Interviewer: The binder covers a patch of strands and adjoining loops on a DUF1508 domain-containing protein from Marinilabiliaceae.

The target is: MKFVISKKSEGAYQFFLKNAENKPVLWSPRFATKNQCLDGIAHLRRHVQAEPTFDKWQTDSGRYVFHLKSNDGHLLAMSAPFGSKFECVRHISEVKENISSEIEGDVSY

The starting minibinder, 86 residues long, is: RKYRLVLDSDEDREMFRIAVENVLLVLRQKAKSNKPAREYYKLAKRDPEAFFQSIGGLSDDQLIRKFGLDRSDVDILNIGGFLVEV

Folding the sequences together gives this model.
């Protein structure tokens, strides 16, 4: 897995955690600057390495997602949707194991 | 102020679909107690691009008041880097 920072426009930065197939497993809220986006990755890493809470939900389509929220209630990241609860839980374990993944060179706009 | 969607690649379109899934989740949870959440849930399901364009100029506080959201829910509505201020 690898972290990827993407710039969509001025003031619109976002990070992803991508698997070996280059598919997003996690994605972040919007950040105004690249440095804020980097700080978001660092915050996510510290949160997951401590005592993370993964909020699991079932979507309208019957798929499963999880959200990672900071202790003060802000969204740190959300997952891609999974076809089963088992896949969702398995990806939680993969995120925990891979949260220290390196940041790849950004897909620039 | 105006906002437009920028979906430049197949990856952007896939991530947009995922964003829509999570927006629907948030709005559905508020729809029983908040009329705008119910109305915009239907809009987001019918025409997700129009939904995101309609909220693009709203502040976090305006979104919280409009939809009865908490802080993390408003972050979910804003998760896409797809809206670009024009």
């Amino acid at each position: 897995m690898k972290f990827v920072i993407s710039k969509k426009s001025e003031g619109a930065y976002q990070f992803f955690l991508k698997n070996a197939e280059n598919k997003p497993v996690l994605w972040s809220p919007r950040f105004a600057t690249k440095n804020q986006c980097l700080d978001g990755i660092a915050h996510l890493r510290r949160h997951v390495q401590a005592e993370p809470t993964f909020d699991k939900w079932q979507t309208d389509s019957g798929r499963y997602v999880f959200h990672l929220k900071s202790n003060d209630g802000h969204l740190l990241a959300m997952s891609a949707p999974f076809g089963s609860k088992f896949e969702c839980v398995r990806h939680i374990s993969e995120v925990k194991e891979n949260i220290s993944s390196e940041i790849e060179g950004d897909v620039s706009y | 102020r105006k906002y437009r969607l920028v979906l430049d690649s197949d990856e952007d379109r896939e991530m947009f679909r995922i964003a829509v899934e999570n927006v629907l989740l948030v709005l559905r949870q508020k729809a029983k107690s908040n009329k705008p959440a119910r109305e915009y849930y239907k809009l987001a399901k019918r025409d997700p691009e129009a939904f995101f364009q309609s909220i693009g100029g709203l502040s976090d506080d305006q979104l919280i008041r409009k939809f009865g959201l908490d802080r993390s829910d408003v972050d979910i509505l804003n998760i896409g880097g797809f809206l670009v201020e024009v």

How do they meet?

Designer: Binder helix 1 lies across the target's Trp27, Met78 and Trp57, while helix 5 meets its Lys69, His74 and Leu75. All structures and outcomes here are computed predictions, with no experiment behind them. Each mutant is compared with the template, the best design so far.

Interviewer: What does p.Arg71Ser/p.Leu83Asp do?

Designer: It ranks lower. In helix 5, serine gives up arginine's packing against target His74, while position 83 only grazes target Ser9 either way. The lost packing may matter, but neither swap is isolated.

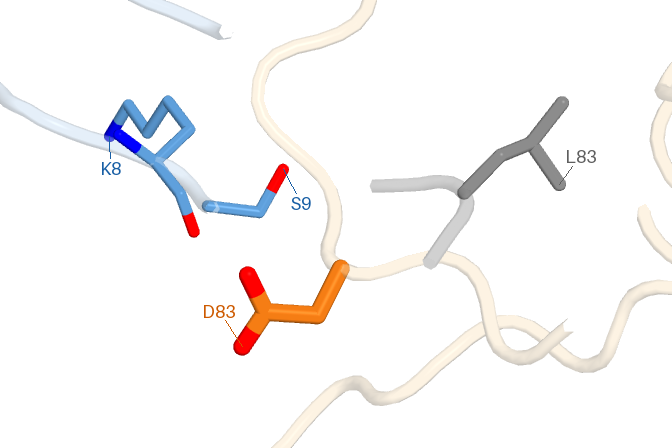
Swap p.Leu83Asp near target Lys8 and Ser9 (blue), with the old side chain gray, the new orange, and the old binder overlaid on the new pose. These views use one predicted model apiece and draw its polar contacts as dashes; the description keeps to bonds found in a majority of the models.

Interviewer: And p.Ile76Ser/p.Asn78Asp?

Designer: A large predicted loss, with no reliable pose. In the template's helix 5, Ile76 rests against target Leu75 and Asn78 is peripheral, so removing a hydrophobic contact is a plausible cause.

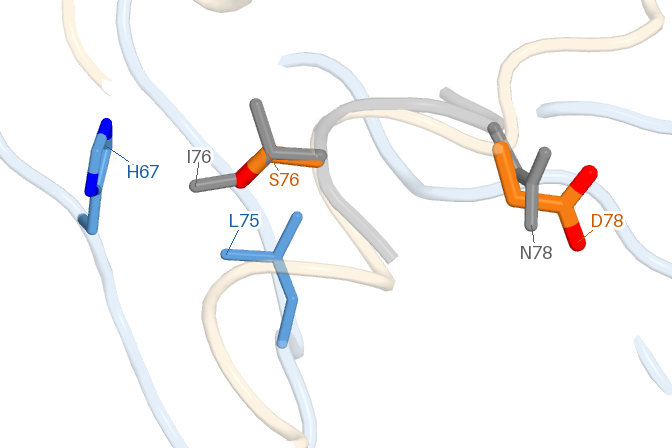
Swaps p.Ile76Ser/p.Asn78Asp overlaid on the earlier pose, with target His67 and Leu75.

Interviewer: How about p.Asn22His/p.Asp75Glu?

Designer: It comes out ahead and becomes the template. In helix 1, His22 keeps asparagine's contacts with target His67 and Met78, adding packing against Val65 and a hydrogen bond to the Ser79 backbone. In helix 5, the longer Glu75 still holds target Leu75 and now hydrogen-bonds to His74. Either swap could contribute.

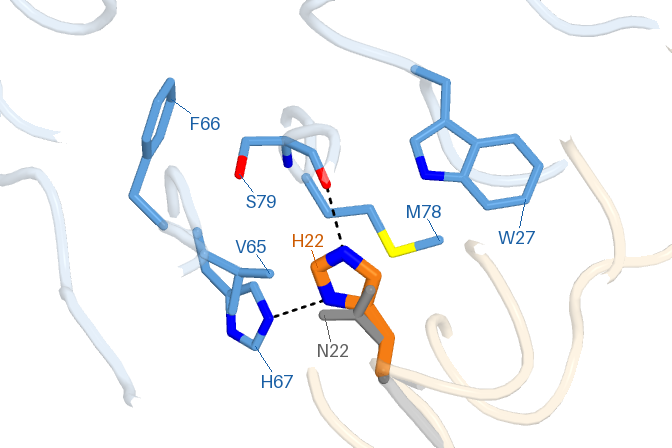
Swap p.Asn22His among target Val65, His67, Met78 and Ser79.

Interviewer: What happens with p.Arg71Asp?

Designer: It falls behind in the prediction. Aspartate still touches target His74, but binder Ile76 loses target Met78. Reversing the charge in an already acidic stretch of the binder may be unfavorable.

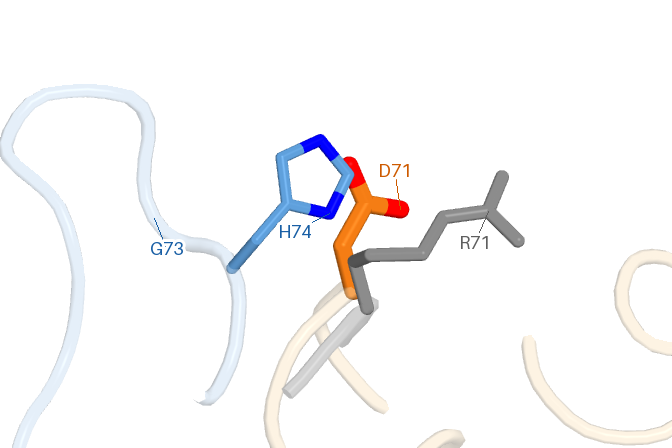
Swap p.Arg71Asp beside target Gly73 and His74.

Interviewer: And p.Met15Val/p.Glu75Asp?

Designer: That ranks lower. Val15, in helix 1, preserves packing against target Phe16 and Trp27. Asp75 loses the hydrogen bonds to target His74 and the Leu75 backbone, suggesting that reach matters.

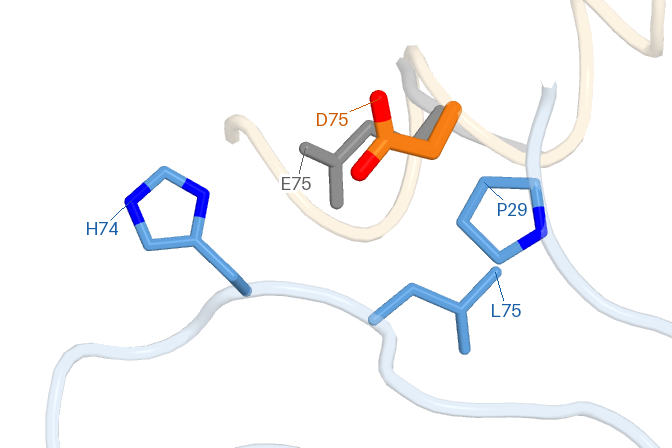
Swap p.Glu75Asp with target Pro29, His74 and Leu75.

Interviewer: Where does p.Asp12Gln/p.Ser72Glu land?

Designer: Behind the template. Gln12 forfeits helix 1's salt bridge to target Lys8. Glu72, in helix 5, forms one with target Lys69, but loses the backbone hydrogen bond to Gly73 and packing against Leu75. The new charge pair apparently doesn't compensate.

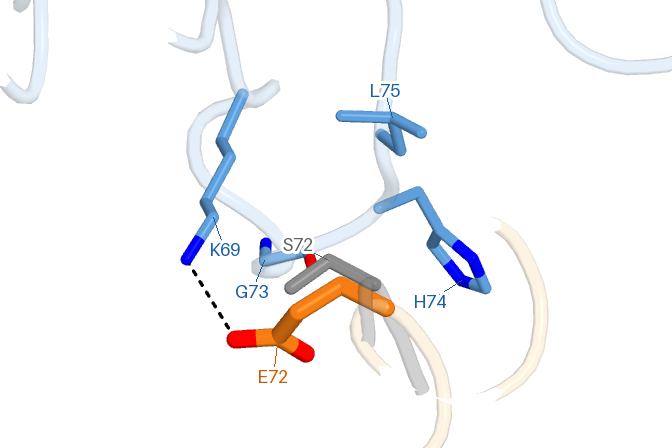
Swap p.Ser72Glu near target Lys69, Gly73 and Leu75.

Interviewer: What about p.Gly80Tyr?

Designer: Essentially no change, so the template stays. Even with a large ring, this helix 5 position only brushes target Arg30.

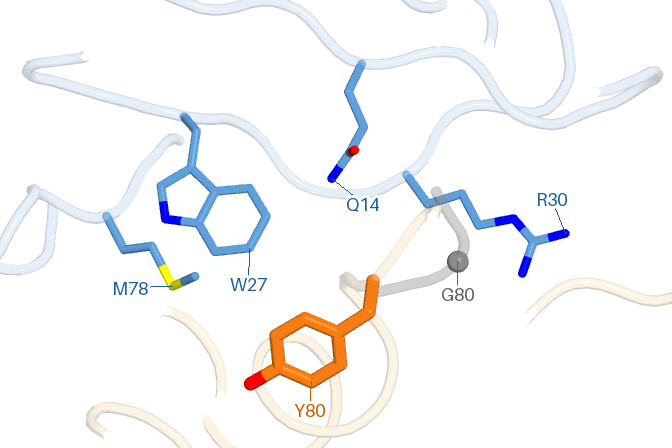
Swap p.Gly80Tyr with target Trp27 and Arg30.

Interviewer: And p.His22Ser?

Designer: It ranks far lower. Serine loses the hydrogen bonds to target His67 and Ser79 and the packing against Val65 and Met78, and the pose shifts. It seems too short for a site that asparagine reaches and histidine fills more fully.

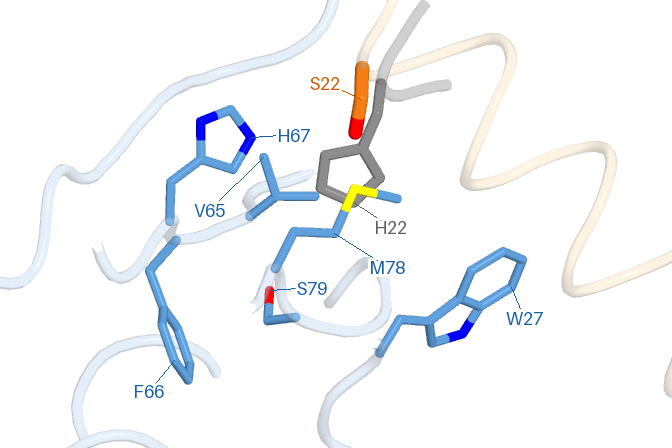
Swap p.His22Ser among target Val65, His67, Met78 and Ser79.

Interviewer: How does p.Ser72Ala fare?

Designer: A predicted gain, and it is carried forward. Alanine gives up serine's hydrogen bond to target Lys69, keeps the backbone bond to Gly73 and adds packing against His74. Binder Asp70 and Asp73 now form salt bridges with that lysine, perhaps because removing the hydroxyl frees it.

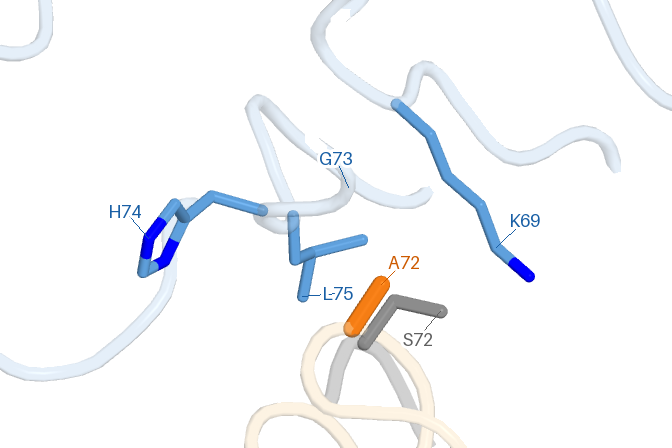
Swap p.Ser72Ala against target Lys69, Gly73 and His74.

Interviewer: What of p.Met15Phe/p.Arg71Lys?

Designer: It ranks about level and isn't kept. Phe15 stays on target Trp27, trading Lys8 and Phe16 for Gln14. Lys71, long and positive like arginine, still leans on target His74.

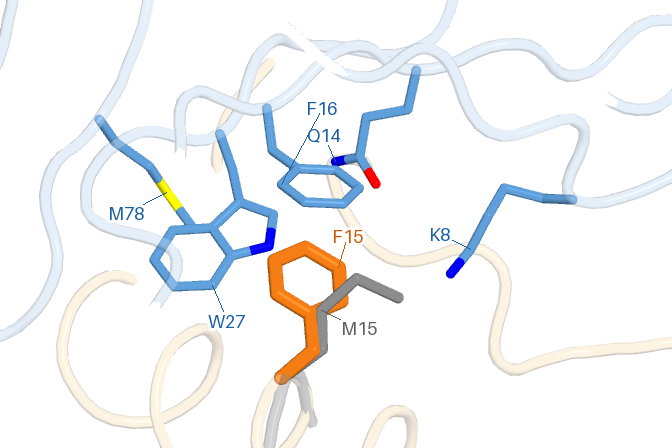
Swap p.Met15Phe near target Gln14, Phe16 and Trp27.

Interviewer: And p.Met15Asn/p.Tyr41Arg?

Designer: This mutant ranks higher and is the new template. In helix 2, Arg41 replaces tyrosine's hydrogen bond and packing at target Asp60 with a salt bridge. The smaller Asn15 retains only target Trp27, while binder Phe82 gains packing against target Lys8, Ala12 and Gln14. Charge pairing or repacking could explain it; the swaps aren't separated.

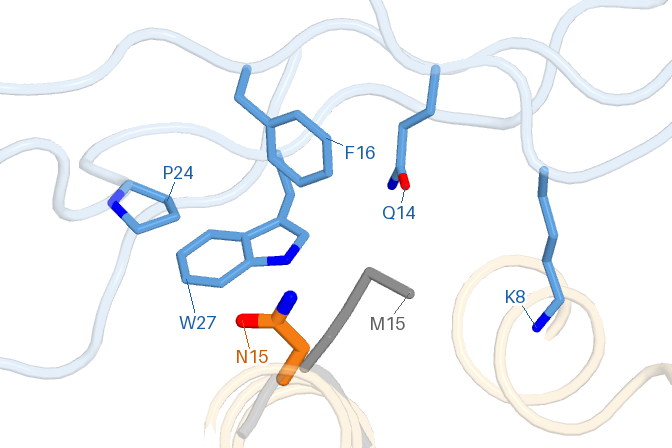
Swap p.Met15Asn near target Lys8, Phe16 and Trp27.

Interviewer: What comes of p.Ala72Ile/p.Glu85Leu?

Designer: It comes out far behind. Ile72 touches target Gly73 but loses the backbone hydrogen bond to it, and the salt bridges to target Lys69 disappear. A branched side chain may crowd this close approach. Binder loop position 85 has little contact before or after.

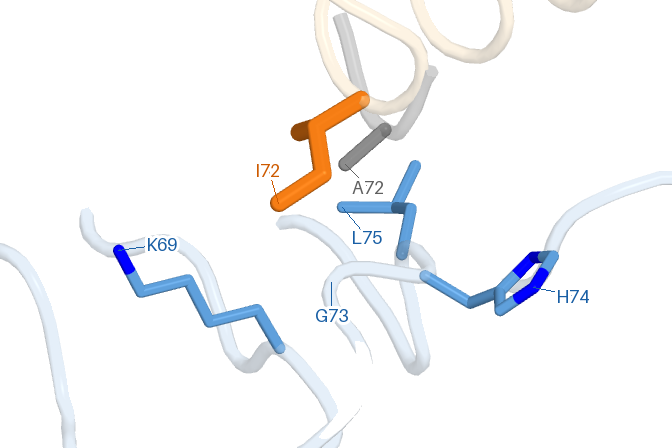
Swap p.Ala72Ile against target Lys69, Gly73 and His74.

Interviewer: And p.Leu24Asn/p.Glu75Leu?

Designer: The predicted loss is large. Leu75 sits against target Pro29 and Leu75, but its side chain cannot make glutamate's hydrogen bonds. Binder Ala72 also loses its backbone bond. Position 24, in helix 1, hardly reaches target Asp60 in either form, though an effect on the binder's fold remains possible.

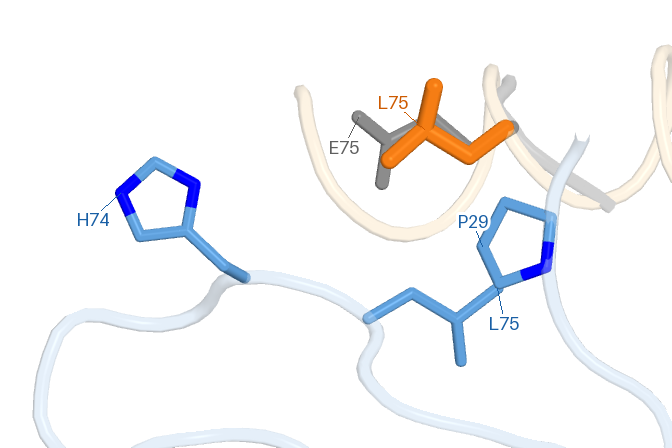
Swap p.Glu75Leu with target Pro29, His74 and Leu75.

Interviewer: How about p.Glu75Val/p.Phe82Glu?

Designer: It ranks lower. Valine likewise offers packing without the hydrogen bonds. Glu82, in helix 5, pairs with target Arg30 but abandons Lys8, Ala12 and Gln14. The cost could come from either swap.

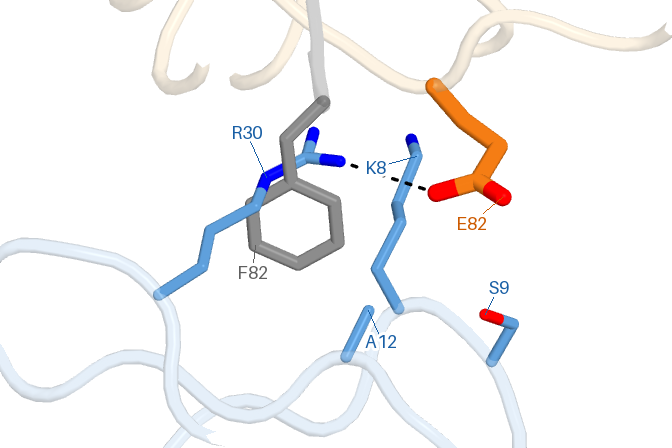
Swap p.Phe82Glu near target Lys8 and Arg30, with the old binder overlaid on the new pose.

Interviewer: What does p.Ile18Gln give?

Designer: A predicted loss. Glutamine still meets target Trp27 and Pro81 from helix 1, but a polar amide probably suits those rings less well than isoleucine does. Binder Phe82 also sheds some packing.

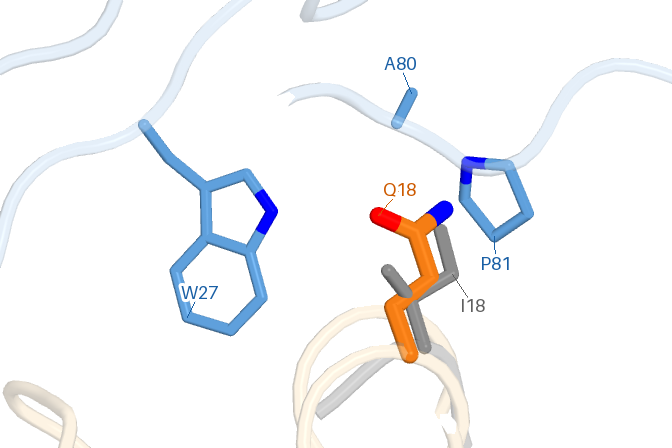
Swap p.Ile18Gln beside target Trp27, Ala80 and Pro81.

Interviewer: And p.Ile18Asn/p.Glu75Asp?

Designer: That comes out behind. Asn18 puts an amide against the same rings. Asp75 keeps the bond to target Leu75's backbone but loses His74, and the salt bridges to target Lys69 go. Both swaps may contribute.

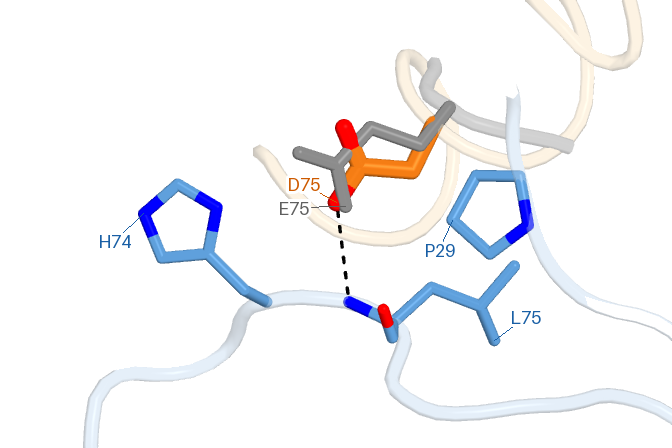
Swap p.Glu75Asp beside target Pro29, His74 and Leu75.

Interviewer: What about p.Phe82Asn?

Designer: The ranking hardly moves, and the template stands. Asn82 keeps only the packing against target Arg30, so phenylalanine's broader contacts appear dispensable.

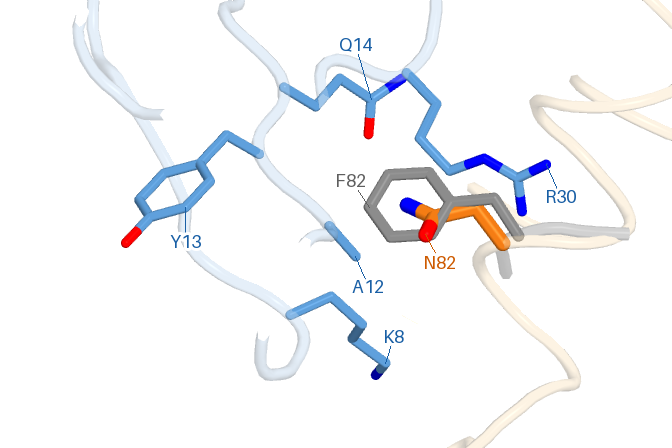
Swap p.Phe82Asn with target Lys8, Ala12, Gln14 and Arg30.

Interviewer: Which design is best overall?

Designer: The one carrying p.Met15Asn/p.Asn22His/p.Tyr41Arg/p.Ser72Ala/p.Asp75Glu. It ranks far above the start, with a confidently predicted interface.

Its sequence is: RKYRLVLDSDEDRENFRIAVEHVLLVLRQKAKSNKPAREYRKLAKRDPEAFFQSIGGLSDDQLIRKFGLDRADVEILNIGGFLVEV

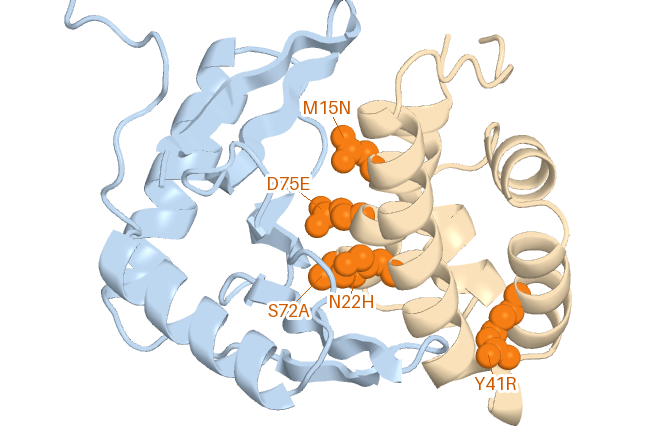
The final complex, with the target pale blue, the binder pale orange, and side chains that differ from the start as orange spheres.

Interviewer: So what does this target want from a binder?

Designer: On helix 1, the predictions favor hydrophobic Ile18 against target Trp27 and Pro81, and His22, which combines packing with hydrogen bonds to target His67 and Ser79. On helix 5, they favor small Ala72 close to target Gly73, flanked by acids that pair with target Lys69, and a long, positive side chain at binder position 71.

With evidence only from paired swaps, they also favor Glu75 reaching target His74, hydrophobic Ile76 against target Leu75, and Asn15 together with Arg41, which faces target Asp60. Binder positions 15, 80 and 82 tolerate some variety.

The choices to avoid in the binder are serine at 22, an amide at 18 and aspartate at 71, and probably bulk at 72, a small polar residue at 76, and shorter or nonpolar side chains at 75.